Interviewer: How does the starting nanobody sit on its target, outer membrane protein assembly factor BamE from Bacteroidota?

Target: MSYNPNYPFDKEKWLTNKDKRYELSADIIESKMLIGKTKSEIKQLLGDEGNSDNSDYWNYYLGFRSGFAIIDASVLYNEFEDGKAVKIGQRET

Starting nanobody: DVQLVESGGGLVQPGGSLRLSCAASESISNIALLAWYRQGPGEQRELVAVITYNGRTAYADSVKGRFTISRDNAKNMVYLLMSNLRPEDTAVYYCNRPENRPWGQGTQVTVSS

Predicted starting complex, target first:
Amino acid sequence: MSYNPNYPFDKEKWLTNKDKRYELSADIIESKMLIGKTKSEIKQLLGDEGNSDNSDYWNYYLGFRSGFAIIDASVLYNEFEDGKAVKIGQRET
Amino acid sequence: DVQLVESGGGLVQPGGSLRLSCAASESISNIALLAWYRQGPGEQRELVAVITYNGRTAYADSVKGRFTISRDNAKNMVYLLMSNLRPEDTAVYYCNRPENRPWGQGTQVTVSS
Repeated sequence: MSYNPNYPFDKEKWLTNKDKRYELSADIIESKMLIGKTKSEIKQLLGDEGNSDNSDYWNYYLGFRSGFAIIDASVLYNEFEDGKAVKIGQRET
Repeated sequence: DVQLVESGGGLVQPGGSLRLSCAASESISNIALLAWYRQGPGEQRELVAVITYNGRTAYADSVKGRFTISRDNAKNMVYLLMSNLRPEDTAVYYCNRPENRPWGQGTQVTVSS
């Protein structure tokens, strides 16, 4: 926690400062705000980042925190079943 | 749905140059991260270069100083300019969003005398 900010989700910050989305992702996950949402609803909340409507696996770029390295980008992943989000998490690439 | 199609590969001599292209079927201006990967014979696919929505780039150590990734949002294109090519650069090169699937067919680059 001391090095890893956890701010409330803010759509304006999410859309305009993509390199700092990692500051918002814990709130998205812990609040479960995406669970049960359709792909269209998630696009309204997080924007369209080139994820395919035919895919049950979506990801959103979260940024590189400090010490950028080619494989250290973080993503917010979304898994869908029957058109609704059922699993949300974060991973380093 | 954004589809990414690679092209521009070919046979080139060591020390040569080649520019790969990645054409997007829709606007890429809001796509936060785009990348080139490669997979050599019998090898795992590896990240080669990445470019962010605002132009920040990063490269694998094996290609730093020789390869340049760029993006042209007006034309919906991502490029990889490869210079001073070596036989170990021989691979199928792929353009994609990190962690995204499916992969395209890629474009073959062969560096051989």

Designer: Its CDR1 loop rests on target Y61, CDR2 meets target K18, D19 and F64, and CDR3 reaches target E49 to N51, N59 and T93. Numbering runs sequentially along each chain. All structures and binding effects here are computed, and would need experiments to confirm them.

Interviewer: Binder Y59 grazes target I70, and binder N100 grazes target N51 and N59. What does Y59M+N100F do?

Designer: Predicted affinity falls. M59 brushes target I71 and F100 lies against target N51 and N59, but binder D1 and R97 each lose a hydrogen bond, which may outweigh the added packing.

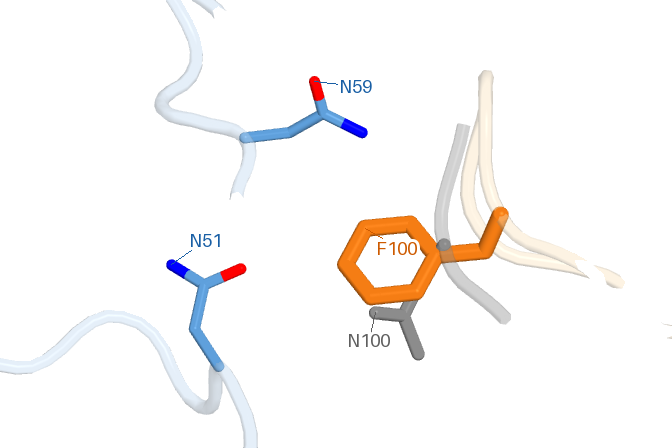
N100F beside target N51 and N59, with the old side chain gray, the new orange and target residues blue. Each close-up shows one of several predicted models, with close polar atoms joined by dashes; some don't hold up in repeat predictions, and the text doesn't count them.

Interviewer: And T52V+R56I+R97L? T52 and R56 touch target F64, while R97 hydrogen-bonds to target E49, N51 and N59.

Designer: It is a far poorer predicted binder, with no reliable placement. Leucine cannot make arginine's side-chain hydrogen bonds, which may contribute.

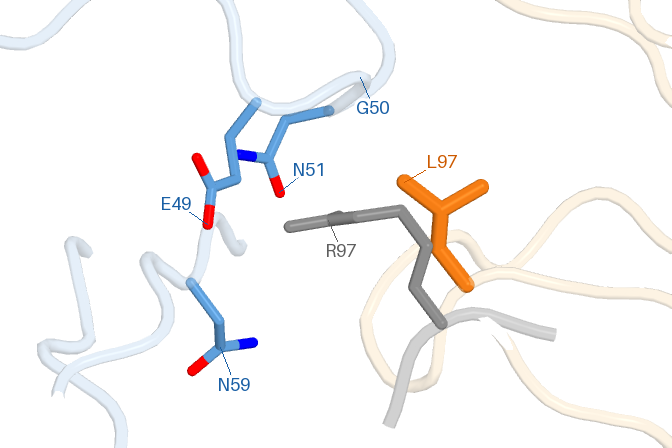
R97L with target E49, G50, N51 and N59.

Interviewer: R56L+E99I alters that same F64 contact and one with target T93. What happens?

Designer: Predicted affinity falls sharply. No dependable structure emerges to explain why.

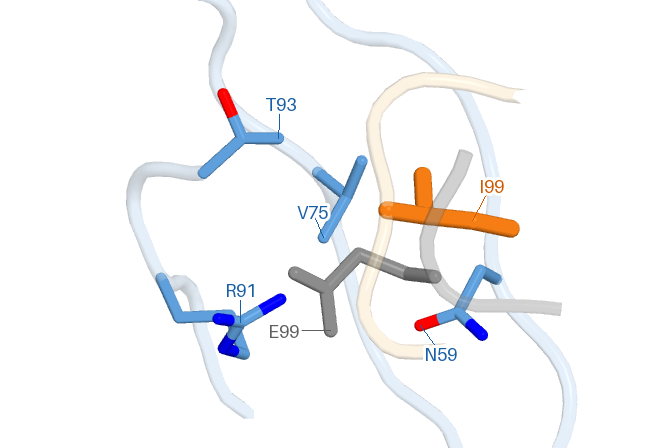
E99I with target N59, V75, R91 and T93.

Interviewer: What about A58Q+E99Y, where A58 only skims target I70 and E99 meets target T93?

Designer: It is predicted to bind better and becomes the incumbent. Q58 hydrogen-bonds to target D72, T93 and the A73 backbone. Y99 covers target V75, R91, E92 and T93 and adds hydrogen bonds. Both larger side chains probably reach underused surface.

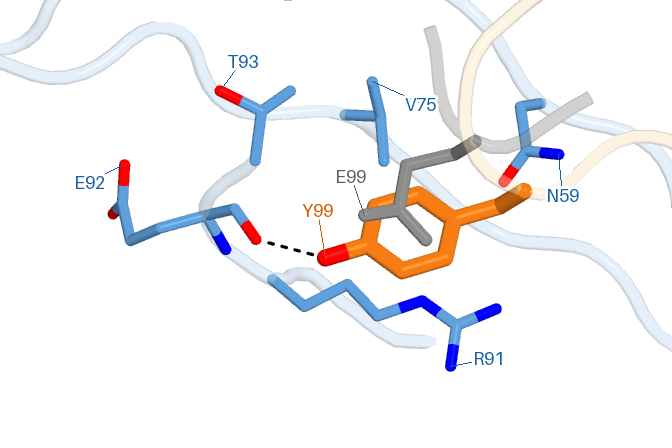
E99Y with target N59, V75, R91, E92 and T93.

Interviewer: N30F+Q58T+R97I replaces hydrogen-bonding residues, whose target partners include D48, D72 and N51 respectively. How does it fare?

Designer: It is predicted to bind worse. F30 lies along target D48 to G50 and I97 touches target G50, while T58 has no stable contact. Nonpolar packing seems a poor substitute for the lost bonds.

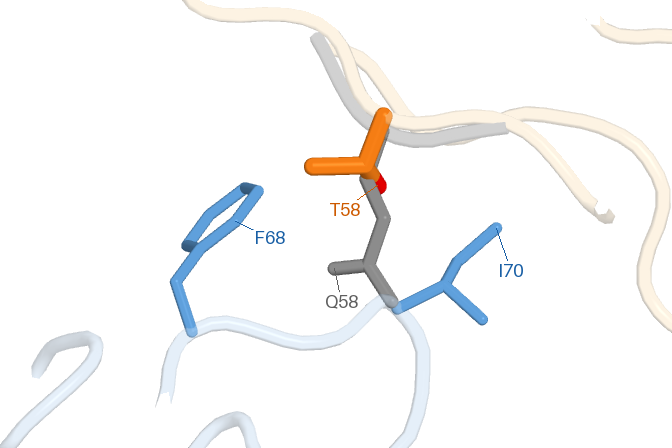
Q58T near target F68 and I70, with the old binder overlaid on the new pose.

Interviewer: And N30L+R56Y, given that N30 bonds to the target's D48 backbone and R56 touches target F64?

Designer: The pair is predicted to be very damaging. Without a credible pose, the cause stays open.

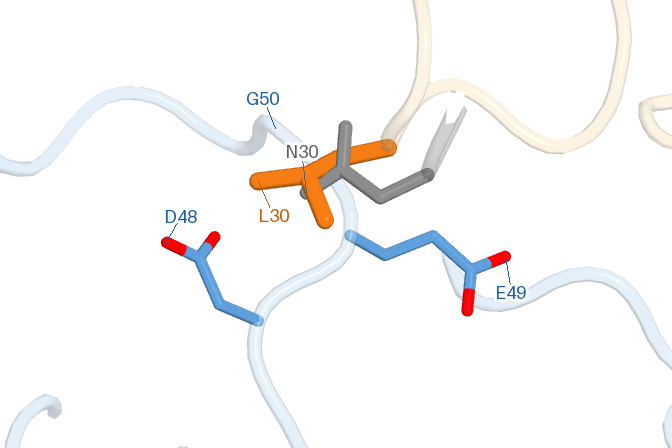
N30L with target D48, E49 and G50.

Interviewer: R97 bonds to target E49, N51 and N59, while P98 meets target N59 and T93. What of R97T+P98H?

Designer: Predicted affinity falls. T97 merely brushes target G50, H98 has no lasting contact, and the binder shifts. A new salt bridge from binder R56 to target D19 apparently cannot offset the loosened CDR3.

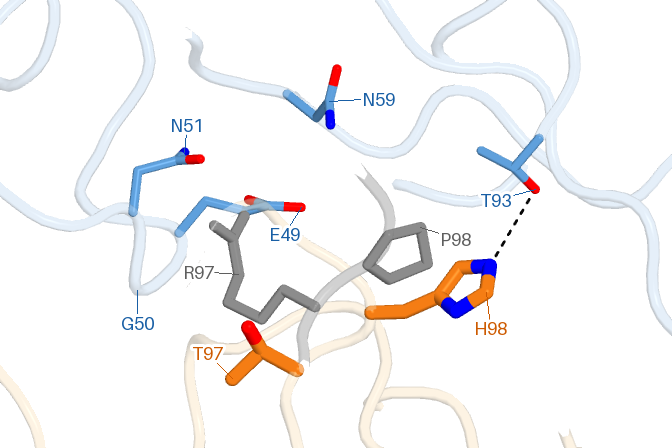
R97T+P98H with target E49, G50, N51, N59 and T93.

Interviewer: How about A32G+T52I+Y59P? A32 touches target Y61, T52 touches target Y61 and F64, and Y59 has no steady partner.

Designer: This better predicted binder becomes the incumbent. I52 packs against target Y61 and I70, and binder V50 and R56 also meet I70. G32 and P59 make only glancing contact. A hydrophobic cluster may repay the hydrogen bonds lost by binder N30 and N54, though no replacement can be credited alone.

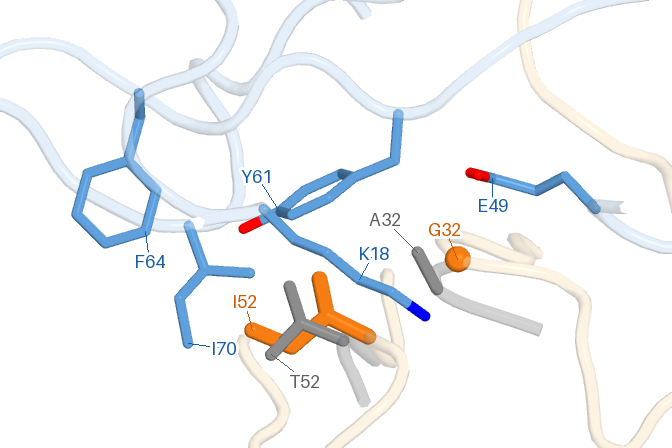
T52I+A32G with target K18, E49, Y61, F64 and I70.

Interviewer: Now R56 touches target I70, R97 bonds to target E49 through N51 and N59, and N100 skims target Y57 and N59. What does R56S+R97E+N100Q do?

Designer: It is predicted to bind far worse, and cannot be placed confidently. Glutamate near target E49 could cause charge repulsion.

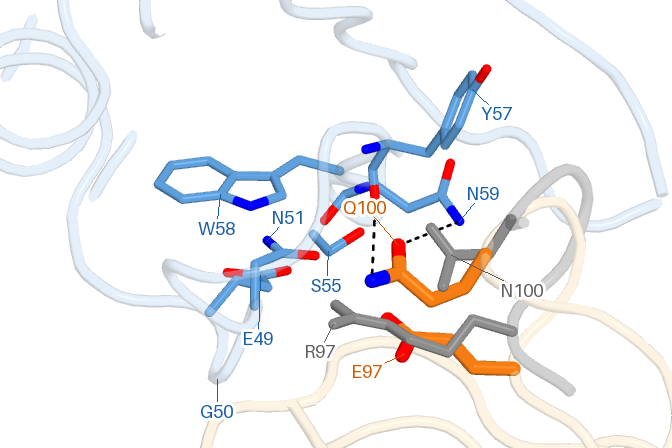
R97E+N100Q with target E49, G50, N51, Y57 and N59.

Interviewer: And I31T+P98G? I31 grazes target E49 and G50, while P98 rests on target V75 and T93 and bonds to N59.

Designer: Predicted affinity rises, making this the incumbent. T31 hydrogen-bonds to the target's E49 backbone. G98 loses proline's packing but keeps its backbone bond, and neighboring CDR3 bonds rearrange. Threonine's hydroxyl and glycine's flexibility may both help.

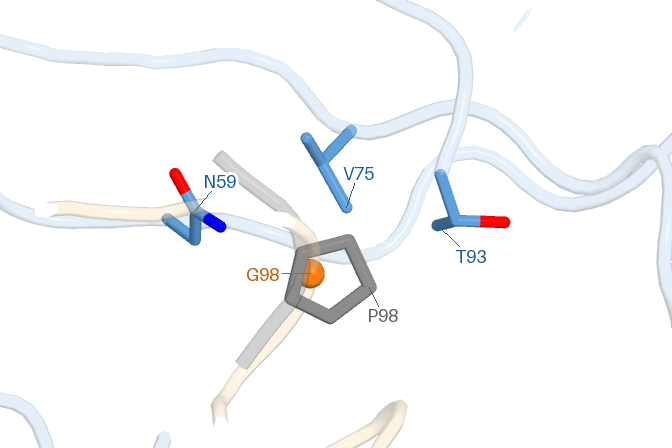
P98G with target N59, V75 and T93.

Interviewer: Y99 bonds through its backbone to target R91, while R101 touches target Y57 and forms a salt bridge with E79. What follows from Y99R+R101N?

Designer: The pair is predicted to be advantageous and is carried forward. R99 lies against target R91 and T93, bonding to the T93 backbone. N101 keeps target Y57 and bonds to N59, while binder N100 gains target Y77 and E79. This network plausibly compensates for the lost salt bridge and backbone bonds.

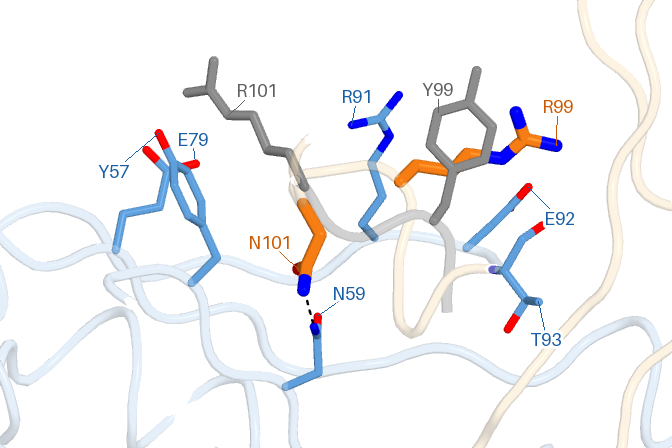
Y99R+R101N with target Y57, N59, E79, R91, E92 and T93.

Interviewer: What about L33I+R56Y, with L33 on target Y61 and T93, and R56 on target I70?

Designer: Predicted affinity falls steeply. I33 keeps the same partners, but Y56 sits at target K18, D19 and Y61 in a different, presumably less favorable, binding pose.

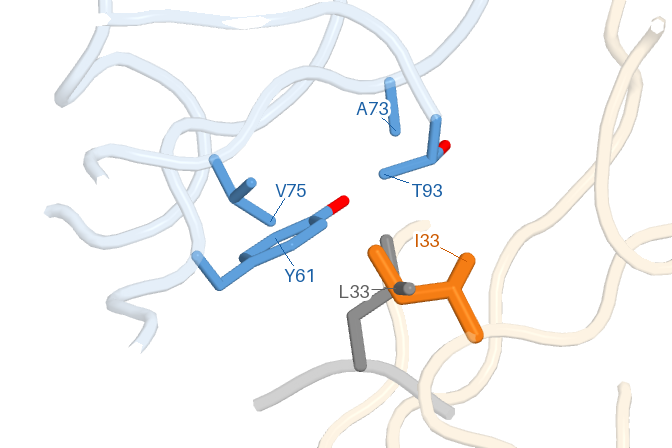
L33I with target Y61, A73, V75 and T93.

Interviewer: G32 skims target E49 and Y61, and Q58 bonds to the target backbone at I70 and I71. How does G32K+Q58N compare?

Designer: It is a much poorer predicted binder, lacking a trustworthy pose. Lysine may crowd the interface, or the shorter asparagine may miss that backbone.

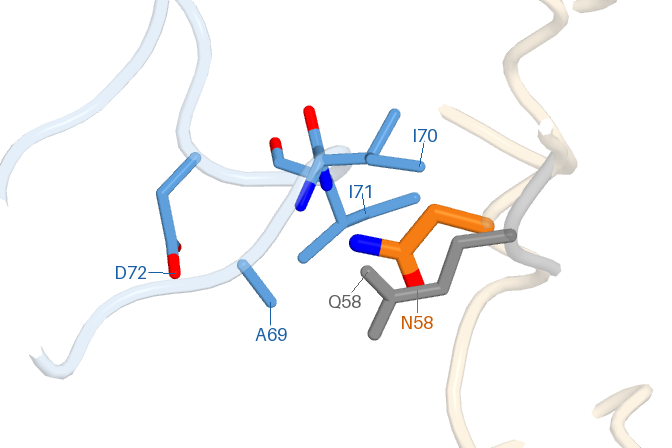
Q58N overlaid on the incumbent's pose, with target A69 to D72.

Interviewer: And I52M+Q58M, where I52 meets target Y61 and I70, and Q58 holds target I70 and I71?

Designer: The design is predicted to bind much worse, with no convincing placement. Methionine lacks both isoleucine's branching and glutamine's amide, and either could matter.

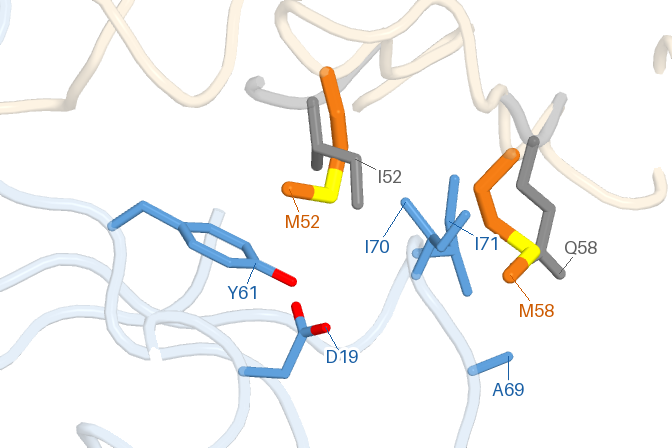
Q58M+I52M overlaid on the incumbent's pose, with target D19, Y61, A69, I70 and I71.

Interviewer: Binder I52 and R56 share target I70. What does I52D+R56F give?

Designer: A large fall in predicted affinity. The new contacts are uncertain, but burying aspartate in a hydrophobic patch would probably be costly.

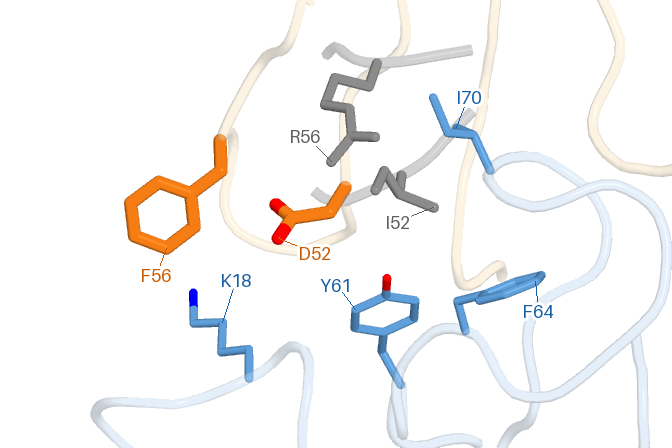
I52D+R56F with target K18, Y61, F64 and I70.

Interviewer: N101 and P102 both rest on target Y57, and N101 bonds to target N59. What about N101T+P102F?

Designer: It is predicted to be highly damaging, and the pose is unresolved. Losing the amide or proline's rigidity might unsettle the loop.

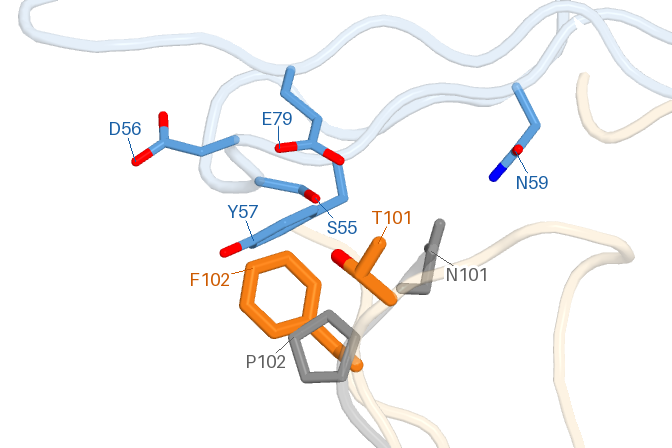
N101T+P102F overlaid on the incumbent's pose, with target Y57, N59 and E79.

Interviewer: And R99Y+N101Y, with R99 bonded to target T93 and N101 to target N59?

Designer: It is predicted to bind worse. Y99 touches target R91 and Y101 touches target Y57, but both hydrogen bonds disappear, as does one from binder N100 to target R91. Those losses likely explain the decline.

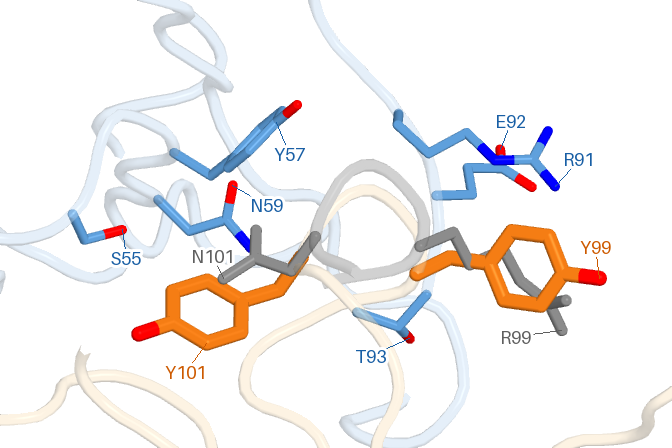
R99Y+N101Y with target Y57, N59, R91 and T93.

Interviewer: Which design comes out best overall?

Designer: The one carrying I31T+A32G+T52I+A58Q+Y59P+P98G+E99R+R101N. It is predicted to bind far better than the start, with a confidently modelled interface.

Its sequence is: DVQLVESGGGLVQPGGSLRLSCAASESISNTGLLAWYRQGPGEQRELVAVIIYNGRTQPADSVKGRFTISRDNAKNMVYLLMSNLRPEDTAVYYCNRGRNNPWGQGTQVTVSS

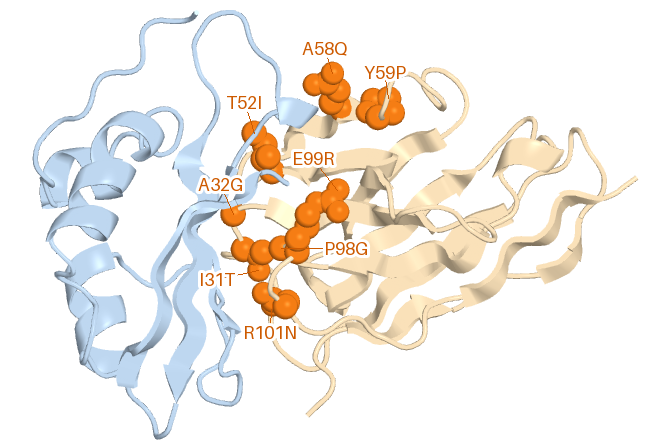
The final complex, with the target pale blue, the binder pale orange and side chains that differ from the start as orange spheres.

Interviewer: So what does this target want from a binder?

Designer: The predictions favor hydrophobic side chains at binder L33, L47, V50 and I52, against target Y61, I70, I71 and T93. Around them they favor hydrogen bonds: binder Y53 to target D19, binder Q58, R97 and R99 to the target backbone, and the small amides of binder N100 and N101 to target E79, R91 and N59. Binder P102 adds packing against target Y57.

They disfavor trading Q58, R97 or the CDR3 asparagines for hydrophobic or aromatic bulk, or placing acids at binder positions 52 and 97. Every design replacing R97 is predicted to bind worse, and every one replacing R56 far worse, so both arginines look worth keeping. Because replacements always come in groups, each single-position preference remains an inference.